Interviewer: A lone methionine sits among leucines and valines on a mostly helical face of our target, a NIPSNAP domain-containing protein from Bacteroidota. The binder is a 66-residue minibinder.

The target sequence is: MYLFVELWKPKQAWLDLSTAERAAYFEPLGPVIGGLVEQGLEIIGWSINDAVTDMRGDYTYIGAYRMPNLEFAETFEKMVRSVGWYDYFEQINARGPLMAPPDVLGHSIGL

The starting design is: DDDYDDVIKILKKILIKNKGDAKLIIKFLKIAIKNLKKHDGDDEEAKKVIKILKKLIKLAKKIEKQ

Predicted starting complex, target first:
Amino acid sequence: MYLFVELWKPKQAWLDLSTAERAAYFEPLGPVIGGLVEQGLEIIGWSINDAVTDMRGDYTYIGAYRMPNLEFAETFEKMVRSVGWYDYFEQINARGPLMAPPDVLGHSIGL
Amino acid sequence: DDDYDDVIKILKKILIKNKGDAKLIIKFLKIAIKNLKKHDGDDEEAKKVIKILKKLIKLAKKIEKQ
Repeated sequence: MYLFVELWKPKQAWLDLSTAERAAYFEPLGPVIGGLVEQGLEIIGWSINDAVTDMRGDYTYIGAYRMPNLEFAETFEKMVRSVGWYDYFEQINARGPLMAPPDVLGHSIGL
Repeated sequence: DDDYDDVIKILKKILIKNKGDAKLIIKFLKIAIKNLKKHDGDDEEAKKVIKILKKLIKLAKKIEKQ
């Protein structure tokens, strides 16, 4: 089981599109996302990043997932790139095997 | 290219299992082809992937007509 987080914000190329063009870009993504859920993608949630929070990352949108394994996560990354997402959005990803909190803290202690 | 084989396998499964979404899956495949041509148009591996994606579009159009 993998944890996967993506944070993204619009680039100028996205802002230059009309509302209709933006909606048309997103429309075909829905069935693909639904299909990924059927194959084991768990959407923990999507959110709009609060404008004020301590140590705020400068990104507008949050997506968080559980994924079956590393191969699924790598395929997800390729699918996102394949649709030209990064022409429209600046994004960072963070992912790793799902771990209990004590195991993560233990890794930090043992550096 | 093993990396794109997994993407193609998943897209094919999605298409077969979600026949009612064939029109939208065709739009997705066209976006992917356009993006590959824009960023990797001269790359021989990308040309092979584009050919496979075009075959998936033909399959999706066949399903749409059913």

What kind of evidence do we have?

Designer: Every structure and every effect on binding comes from a computer model, not from measurement.

Interviewer: The first trial is p.Asn18Tyr, at a binder loop residue that hydrogen-bonds to target Glu38. Would it bind better or worse than the start?

Designer: Far worse, the prediction says, so the start remains the current lead. The model cannot place this variant with confidence. Perhaps a bulky ring is a poor replacement for that polar link.

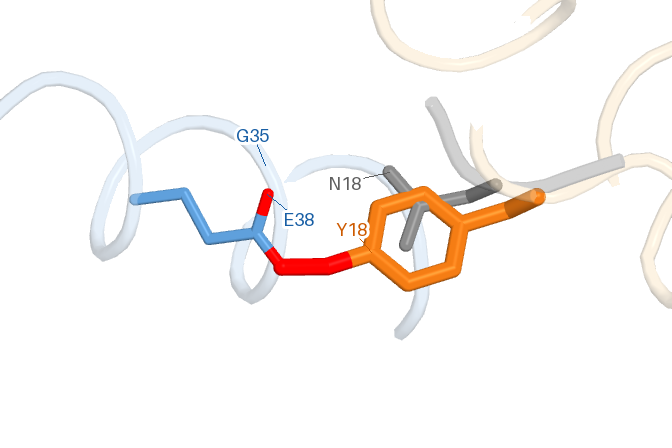
Close-up of p.Asn18Tyr, with the old side chain gray, the new one orange, and target Gly35 and Glu38 blue. Here and below, any dashes link polar atoms that lie close in one sampled model; only those that persist from model to model count as bonds in the text.

Interviewer: Binder Ala32, on helix 2, only grazes target Ser82. What's the likely effect of p.Ala32Ile?

Designer: A large predicted gain in binding, making this the current lead. Isoleucine rests against Ser82, and binder Phe28 adds target Pro28 and Met79, while helix 1 gains and loses contacts. The larger hydrophobic side chain probably fills a gap.

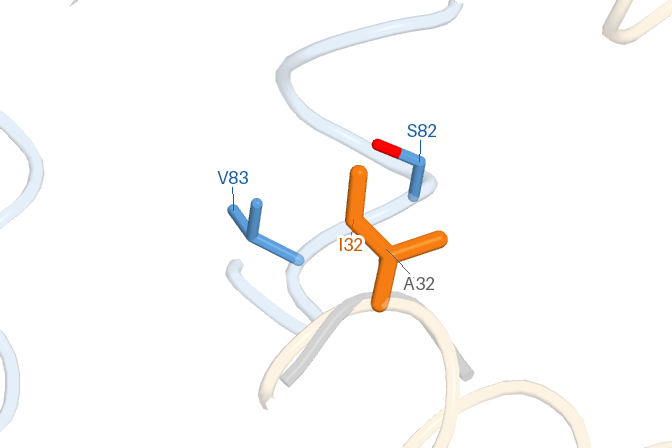
The p.Ala32Ile mutation beside target Ser82 and Val83.

Interviewer: Say we combine p.Tyr4Leu and p.Asn18Arg. Binder Tyr4, on helix 1, lies against target Ser82, and Asn18 bonds to target Glu38. Gain, loss, or no real change?

Designer: A predicted gain, and both mutations carry forward. Leucine keeps the Ser82 contact. Arginine forms a salt bridge with Glu38, touches target Gly34 and hydrogen-bonds to the backbone of target Pro31. That may explain the gain, but this trial doesn't separate the mutations.

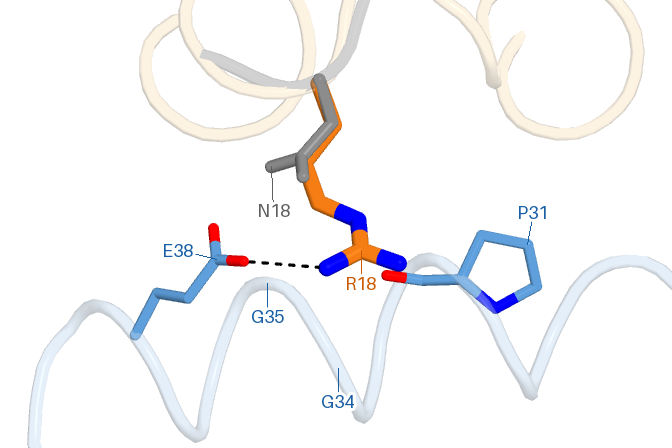
The p.Asn18Arg mutation with target Pro31, Gly34, Gly35 and Glu38.

Interviewer: Binder Ile31, on helix 2, touches target Tyr25 and Val83. Would p.Ile31Leu bind better or worse than the current lead?

Designer: Neither; it is predicted to be about the same and isn't kept. Leucine reaches the same partners, suggesting either shape fits, although binder Asp6 loses a salt bridge to target Lys78.

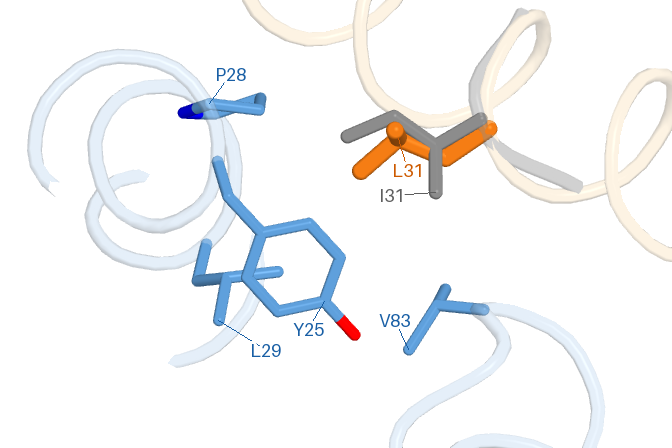
The p.Ile31Leu mutation with target Tyr25, Pro28, Leu29 and Val83.

Interviewer: What's the likely effect of p.Leu24Ala? That helix 2 leucine meets target Glu27, Pro28 and Pro31.

Designer: No real change is expected, so leucine stays. Alanine still touches both prolines, which may be enough. Binder Arg18 loses its backbone hydrogen bond but picks up target Gly35.

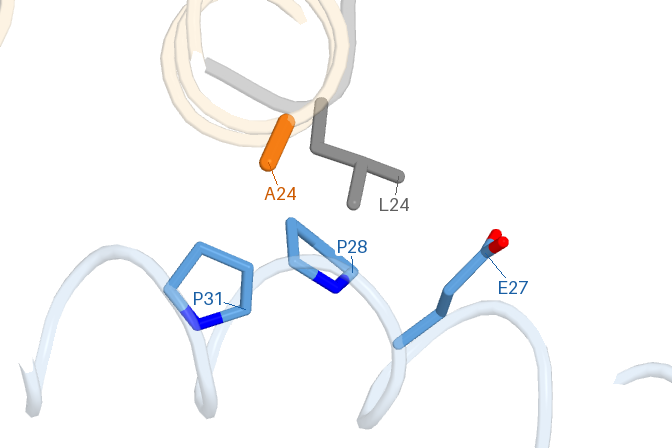
The p.Leu24Ala mutation near target Glu27, Pro28 and Pro31.

Interviewer: Say we put p.Val49Asn into helix 3, where valine has no lasting target contact. Gain, loss, or no real change?

Designer: No real change in the model, and it isn't adopted. Asparagine doesn't engage the target either, probably because the position lies away from the interface.

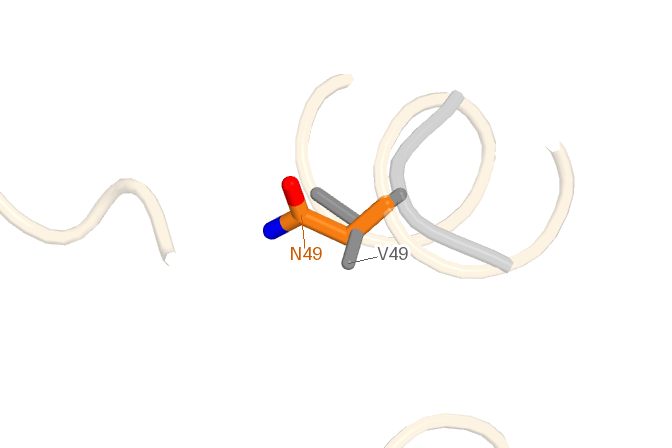
The p.Val49Asn mutation, with no target residue near enough to draw.

Interviewer: Binder Lys17, on helix 1, just brushes target Glu38. Would p.Lys17Ala bind better or worse?

Designer: About the same, by prediction, so the current lead stands. Alanine also makes only glancing contact, suggesting the lysine's charge adds little here.

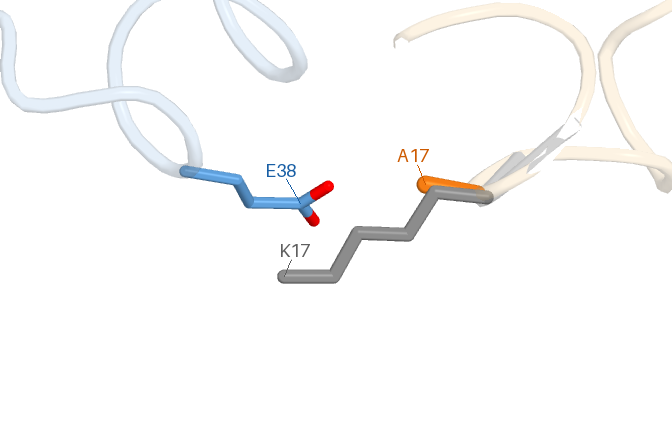
The p.Lys17Ala mutation beside target Glu38.

Interviewer: What should we expect from p.Arg18Trp, replacing the loop arginine that engages target Pro31, Gly34 and Glu38?

Designer: A predicted loss in binding, so arginine stays. Tryptophan lies against target Pro31 and Val32, without the salt bridge or backbone hydrogen bond. Hydrophobic contact apparently can't make up for them.

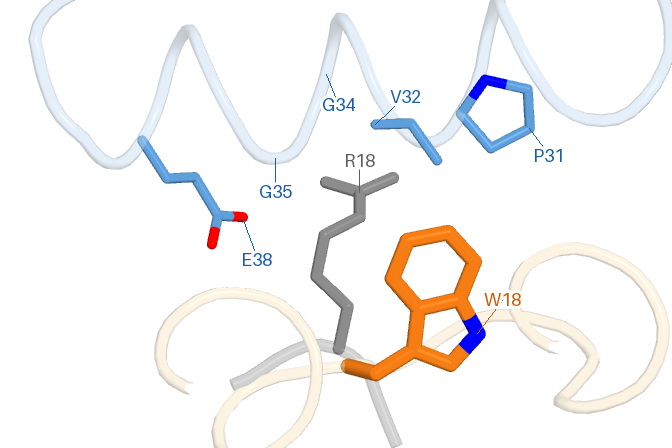
The p.Arg18Trp mutation with target Pro31, Val32, Gly34, Gly35 and Glu38.

Interviewer: Suppose we introduce p.Ala60Gly, at a helix 3 alanine with no stable target contact. Gain, loss, or neither?

Designer: Neither, as computed, and alanine is retained. Glycine also stays clear of the target. It can destabilize helices, but no such cost shows in this prediction.

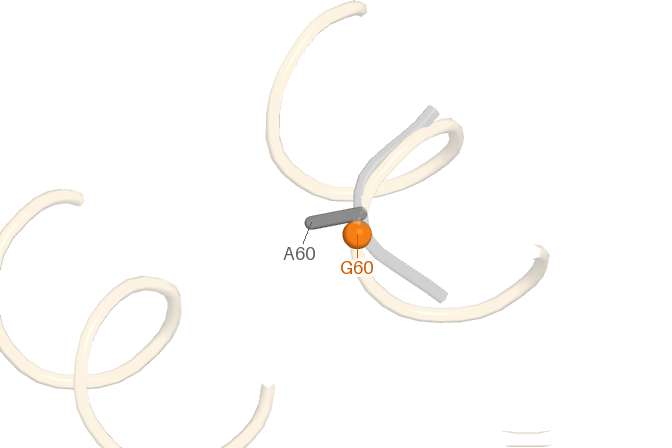
The p.Ala60Gly mutation, with no target residue within drawing range.

Interviewer: Binder Phe28, on helix 2, nestles among target Pro28, Leu29, Val32, Met79 and Val83. Would p.Phe28Tyr bind better or worse?

Designer: Neither; modelled binding is similar, and phenylalanine stays. Tyrosine keeps those partners except Met79, which binder Ile10 picks up. The patch seems to accept a similar ring carrying a hydroxyl.

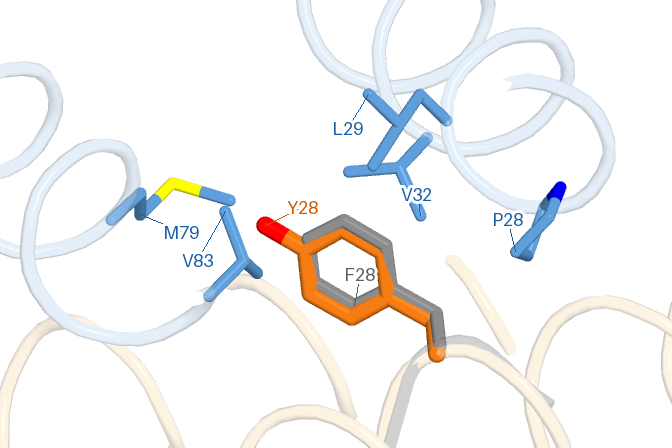
The p.Phe28Tyr mutation among target Pro28, Leu29, Val32, Met79 and Val83.

Interviewer: What's the likely effect of p.Ile32His, where the binder's isoleucine rests on target Ser82?

Designer: A large predicted loss, so it is dropped. Histidine still touches Ser82, so that contact alone doesn't explain the result. With alanine also far behind isoleucine, I infer that the position needs both bulk and hydrophobicity.

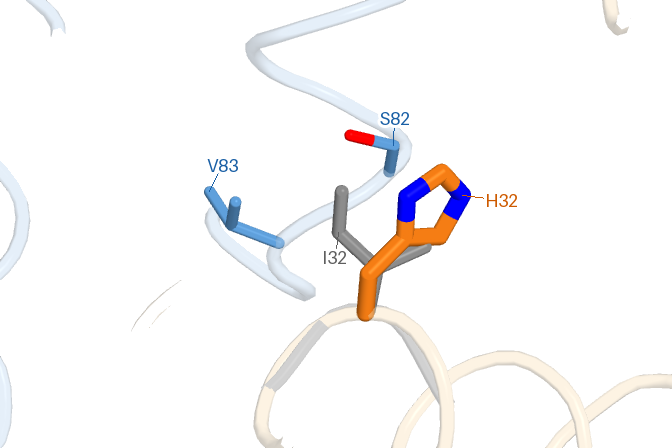
The p.Ile32His mutation beside target Ser82 and Val83.

Interviewer: Say we pair p.Leu24Ala with p.Ile31Leu. The leucine contacts target Glu27, Pro28 and Pro31, and the isoleucine target Tyr25 and Val83. Gain, loss, or no real change?

Designer: No real change is predicted, and neither is kept. Binder Ala24 holds only Pro31, while Leu31 retains Tyr25 and Val83. Both mutations seem as tolerable together as apart.

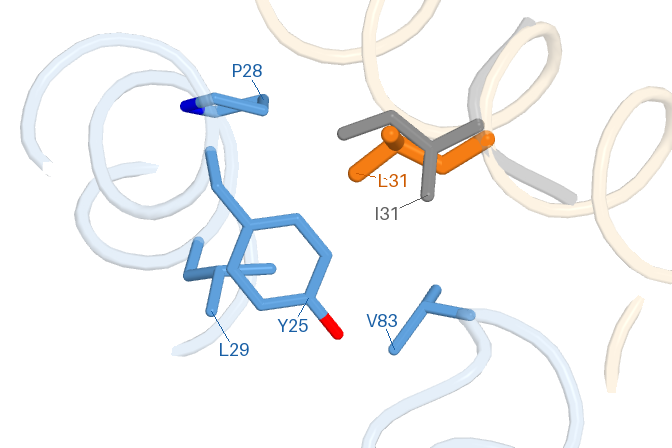
The p.Ile31Leu mutation near target Tyr25, Pro28, Leu29 and Val83.

Interviewer: Would p.Arg18Glu with p.Phe28Trp bind better or worse? The arginine bridges to target Glu38, and the phenylalanine covers the patch around target Val32 and Met79.

Designer: Far worse in the prediction, and both are discarded. No reliable bound arrangement emerges, so there are no contacts to read. Glutamate may repel Glu38, and tryptophan may crowd the patch, but neither is tested alone.

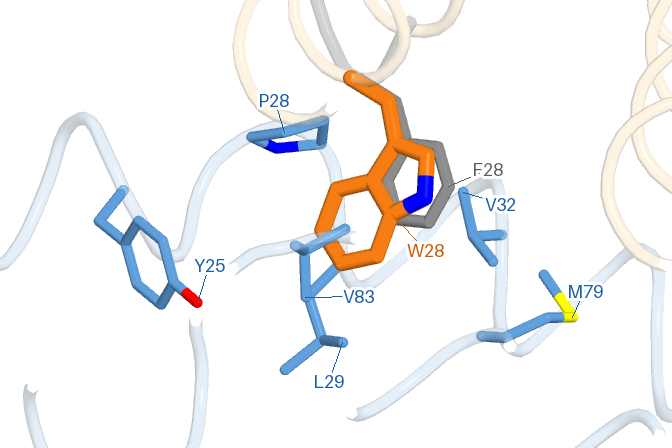
The p.Phe28Trp mutation among target Tyr25, Pro28, Leu29, Val32, Met79 and Val83.

Interviewer: Now p.Phe28Val removes that same ring, alongside p.Asn35His. Binder Asn35, on helix 2, hydrogen-bonds to the backbone of target Arg81 and Ser82, and touches Ser82, Val83 and Gly84. What's the likely effect?

Designer: A computed loss in binding, so the current lead holds. Valine reaches only target Pro28 and Val32. Histidine keeps the Arg81 bond and adds one to target Asp87, but loses the Ser82 bond and the Val83 contact. Either mutation could be responsible.

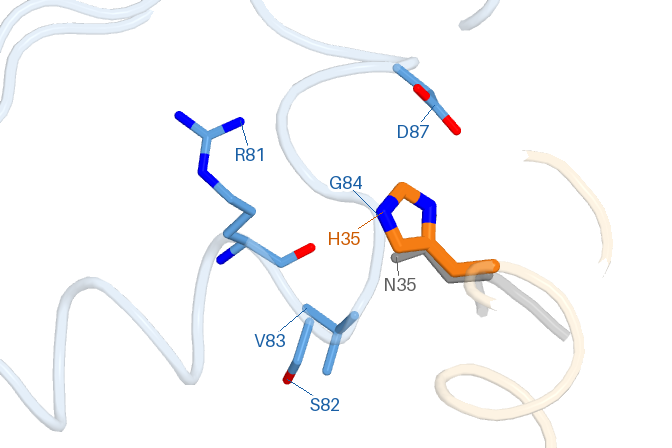
The p.Asn35His mutation with target Arg81, Ser82, Val83, Gly84 and Asp87.

Interviewer: Suppose p.Asn35His replaces that backbone-bonding asparagine alongside p.Ile25Val, at a helix 2 position with no persistent target contact. Gain, loss, or no real change?

Designer: A predicted loss, and neither carries forward. Valine stays off the target, while histidine bonds to target Arg81 but again loses the bond to Ser82. As the mutation shared by both losses, histidine is the likelier cause, though it is never isolated.

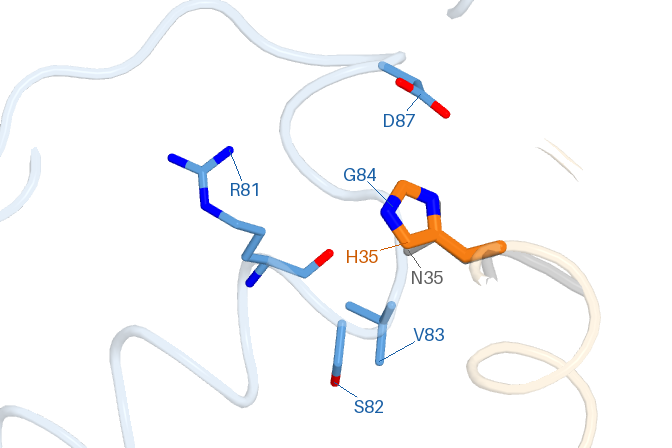
The p.Asn35His mutation beside target Arg81 through Gly84, and Asp87.

Interviewer: Would p.Arg18Lys bind better or worse? It keeps the charge of the arginine that meets target Pro31, Gly34 and Glu38.

Designer: Worse, the model predicts, so arginine remains. Lysine keeps the Glu38 salt bridge, and binder Lys17 adds another, but the Pro31 hydrogen bond and the packing against Gly34 and Glu38 disappear. Charge alone seems insufficient. Since p.Leu24Ala loses that hydrogen bond without evident cost, arginine's broader packing may be what counts.

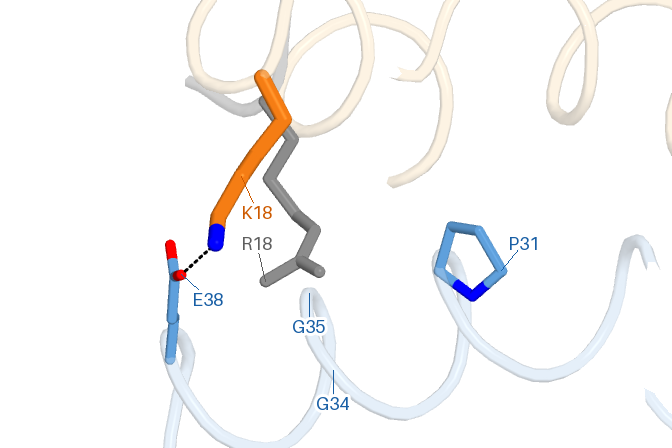
The p.Arg18Lys mutation with target Pro31, Gly34, Gly35 and Glu38.

Interviewer: Which design comes out best overall?

Designer: The one carrying p.Tyr4Leu, p.Asn18Arg and p.Ala32Ile. Its predicted binding is far better than the start's, and its interface is modelled with confidence.

Its sequence is: DDDLDDVIKILKKILIKRKGDAKLIIKFLKIIIKNLKKHDGDDEEAKKVIKILKKLIKLAKKIEKQ

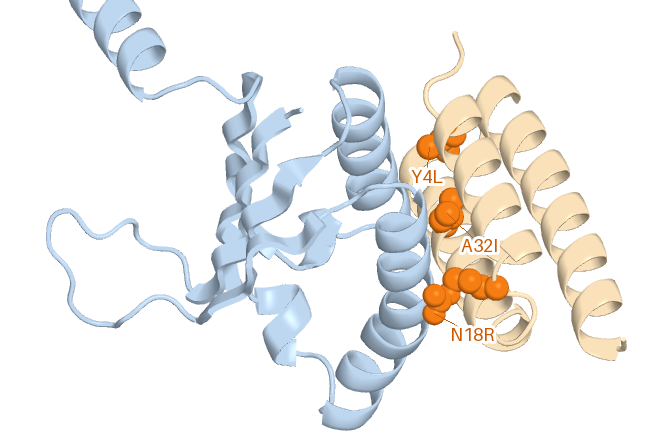
The whole final complex, with the target pale blue, the binder pale orange, and side chains that differ from the start as orange spheres.

Interviewer: So what does this target want from a binder?

Designer: The predictions favor a hydrophobic center with polar anchors around it. Binder Val7, Ile10, Leu11 and Ile14 on helix 1, with Phe28 and Ile31 on helix 2, cover the surface around target Val32, Leu36, Met79 and Val83. Binder position 28 accepts phenylalanine or tyrosine, and 31 isoleucine or leucine. The clearest single gain comes from a bulky, nonpolar isoleucine at 32, against target Ser82.

At the edges, they favor binder Arg18 facing target Glu38, and probably binder Asn35 bonding to the target backbone. Binder Lys27 pairs with target Glu27, and binder Lys38 and His39 with target Asp87, though no trial probes them. Binder positions 17, 24, 49 and 60 tolerate the mutations tried.

The predictions argue against tyrosine, tryptophan or lysine at binder position 18, and alanine or histidine at 32. Less certainly, since the evidence comes from paired mutations, they also discourage glutamate at 18, valine or tryptophan at 28, and histidine at 35.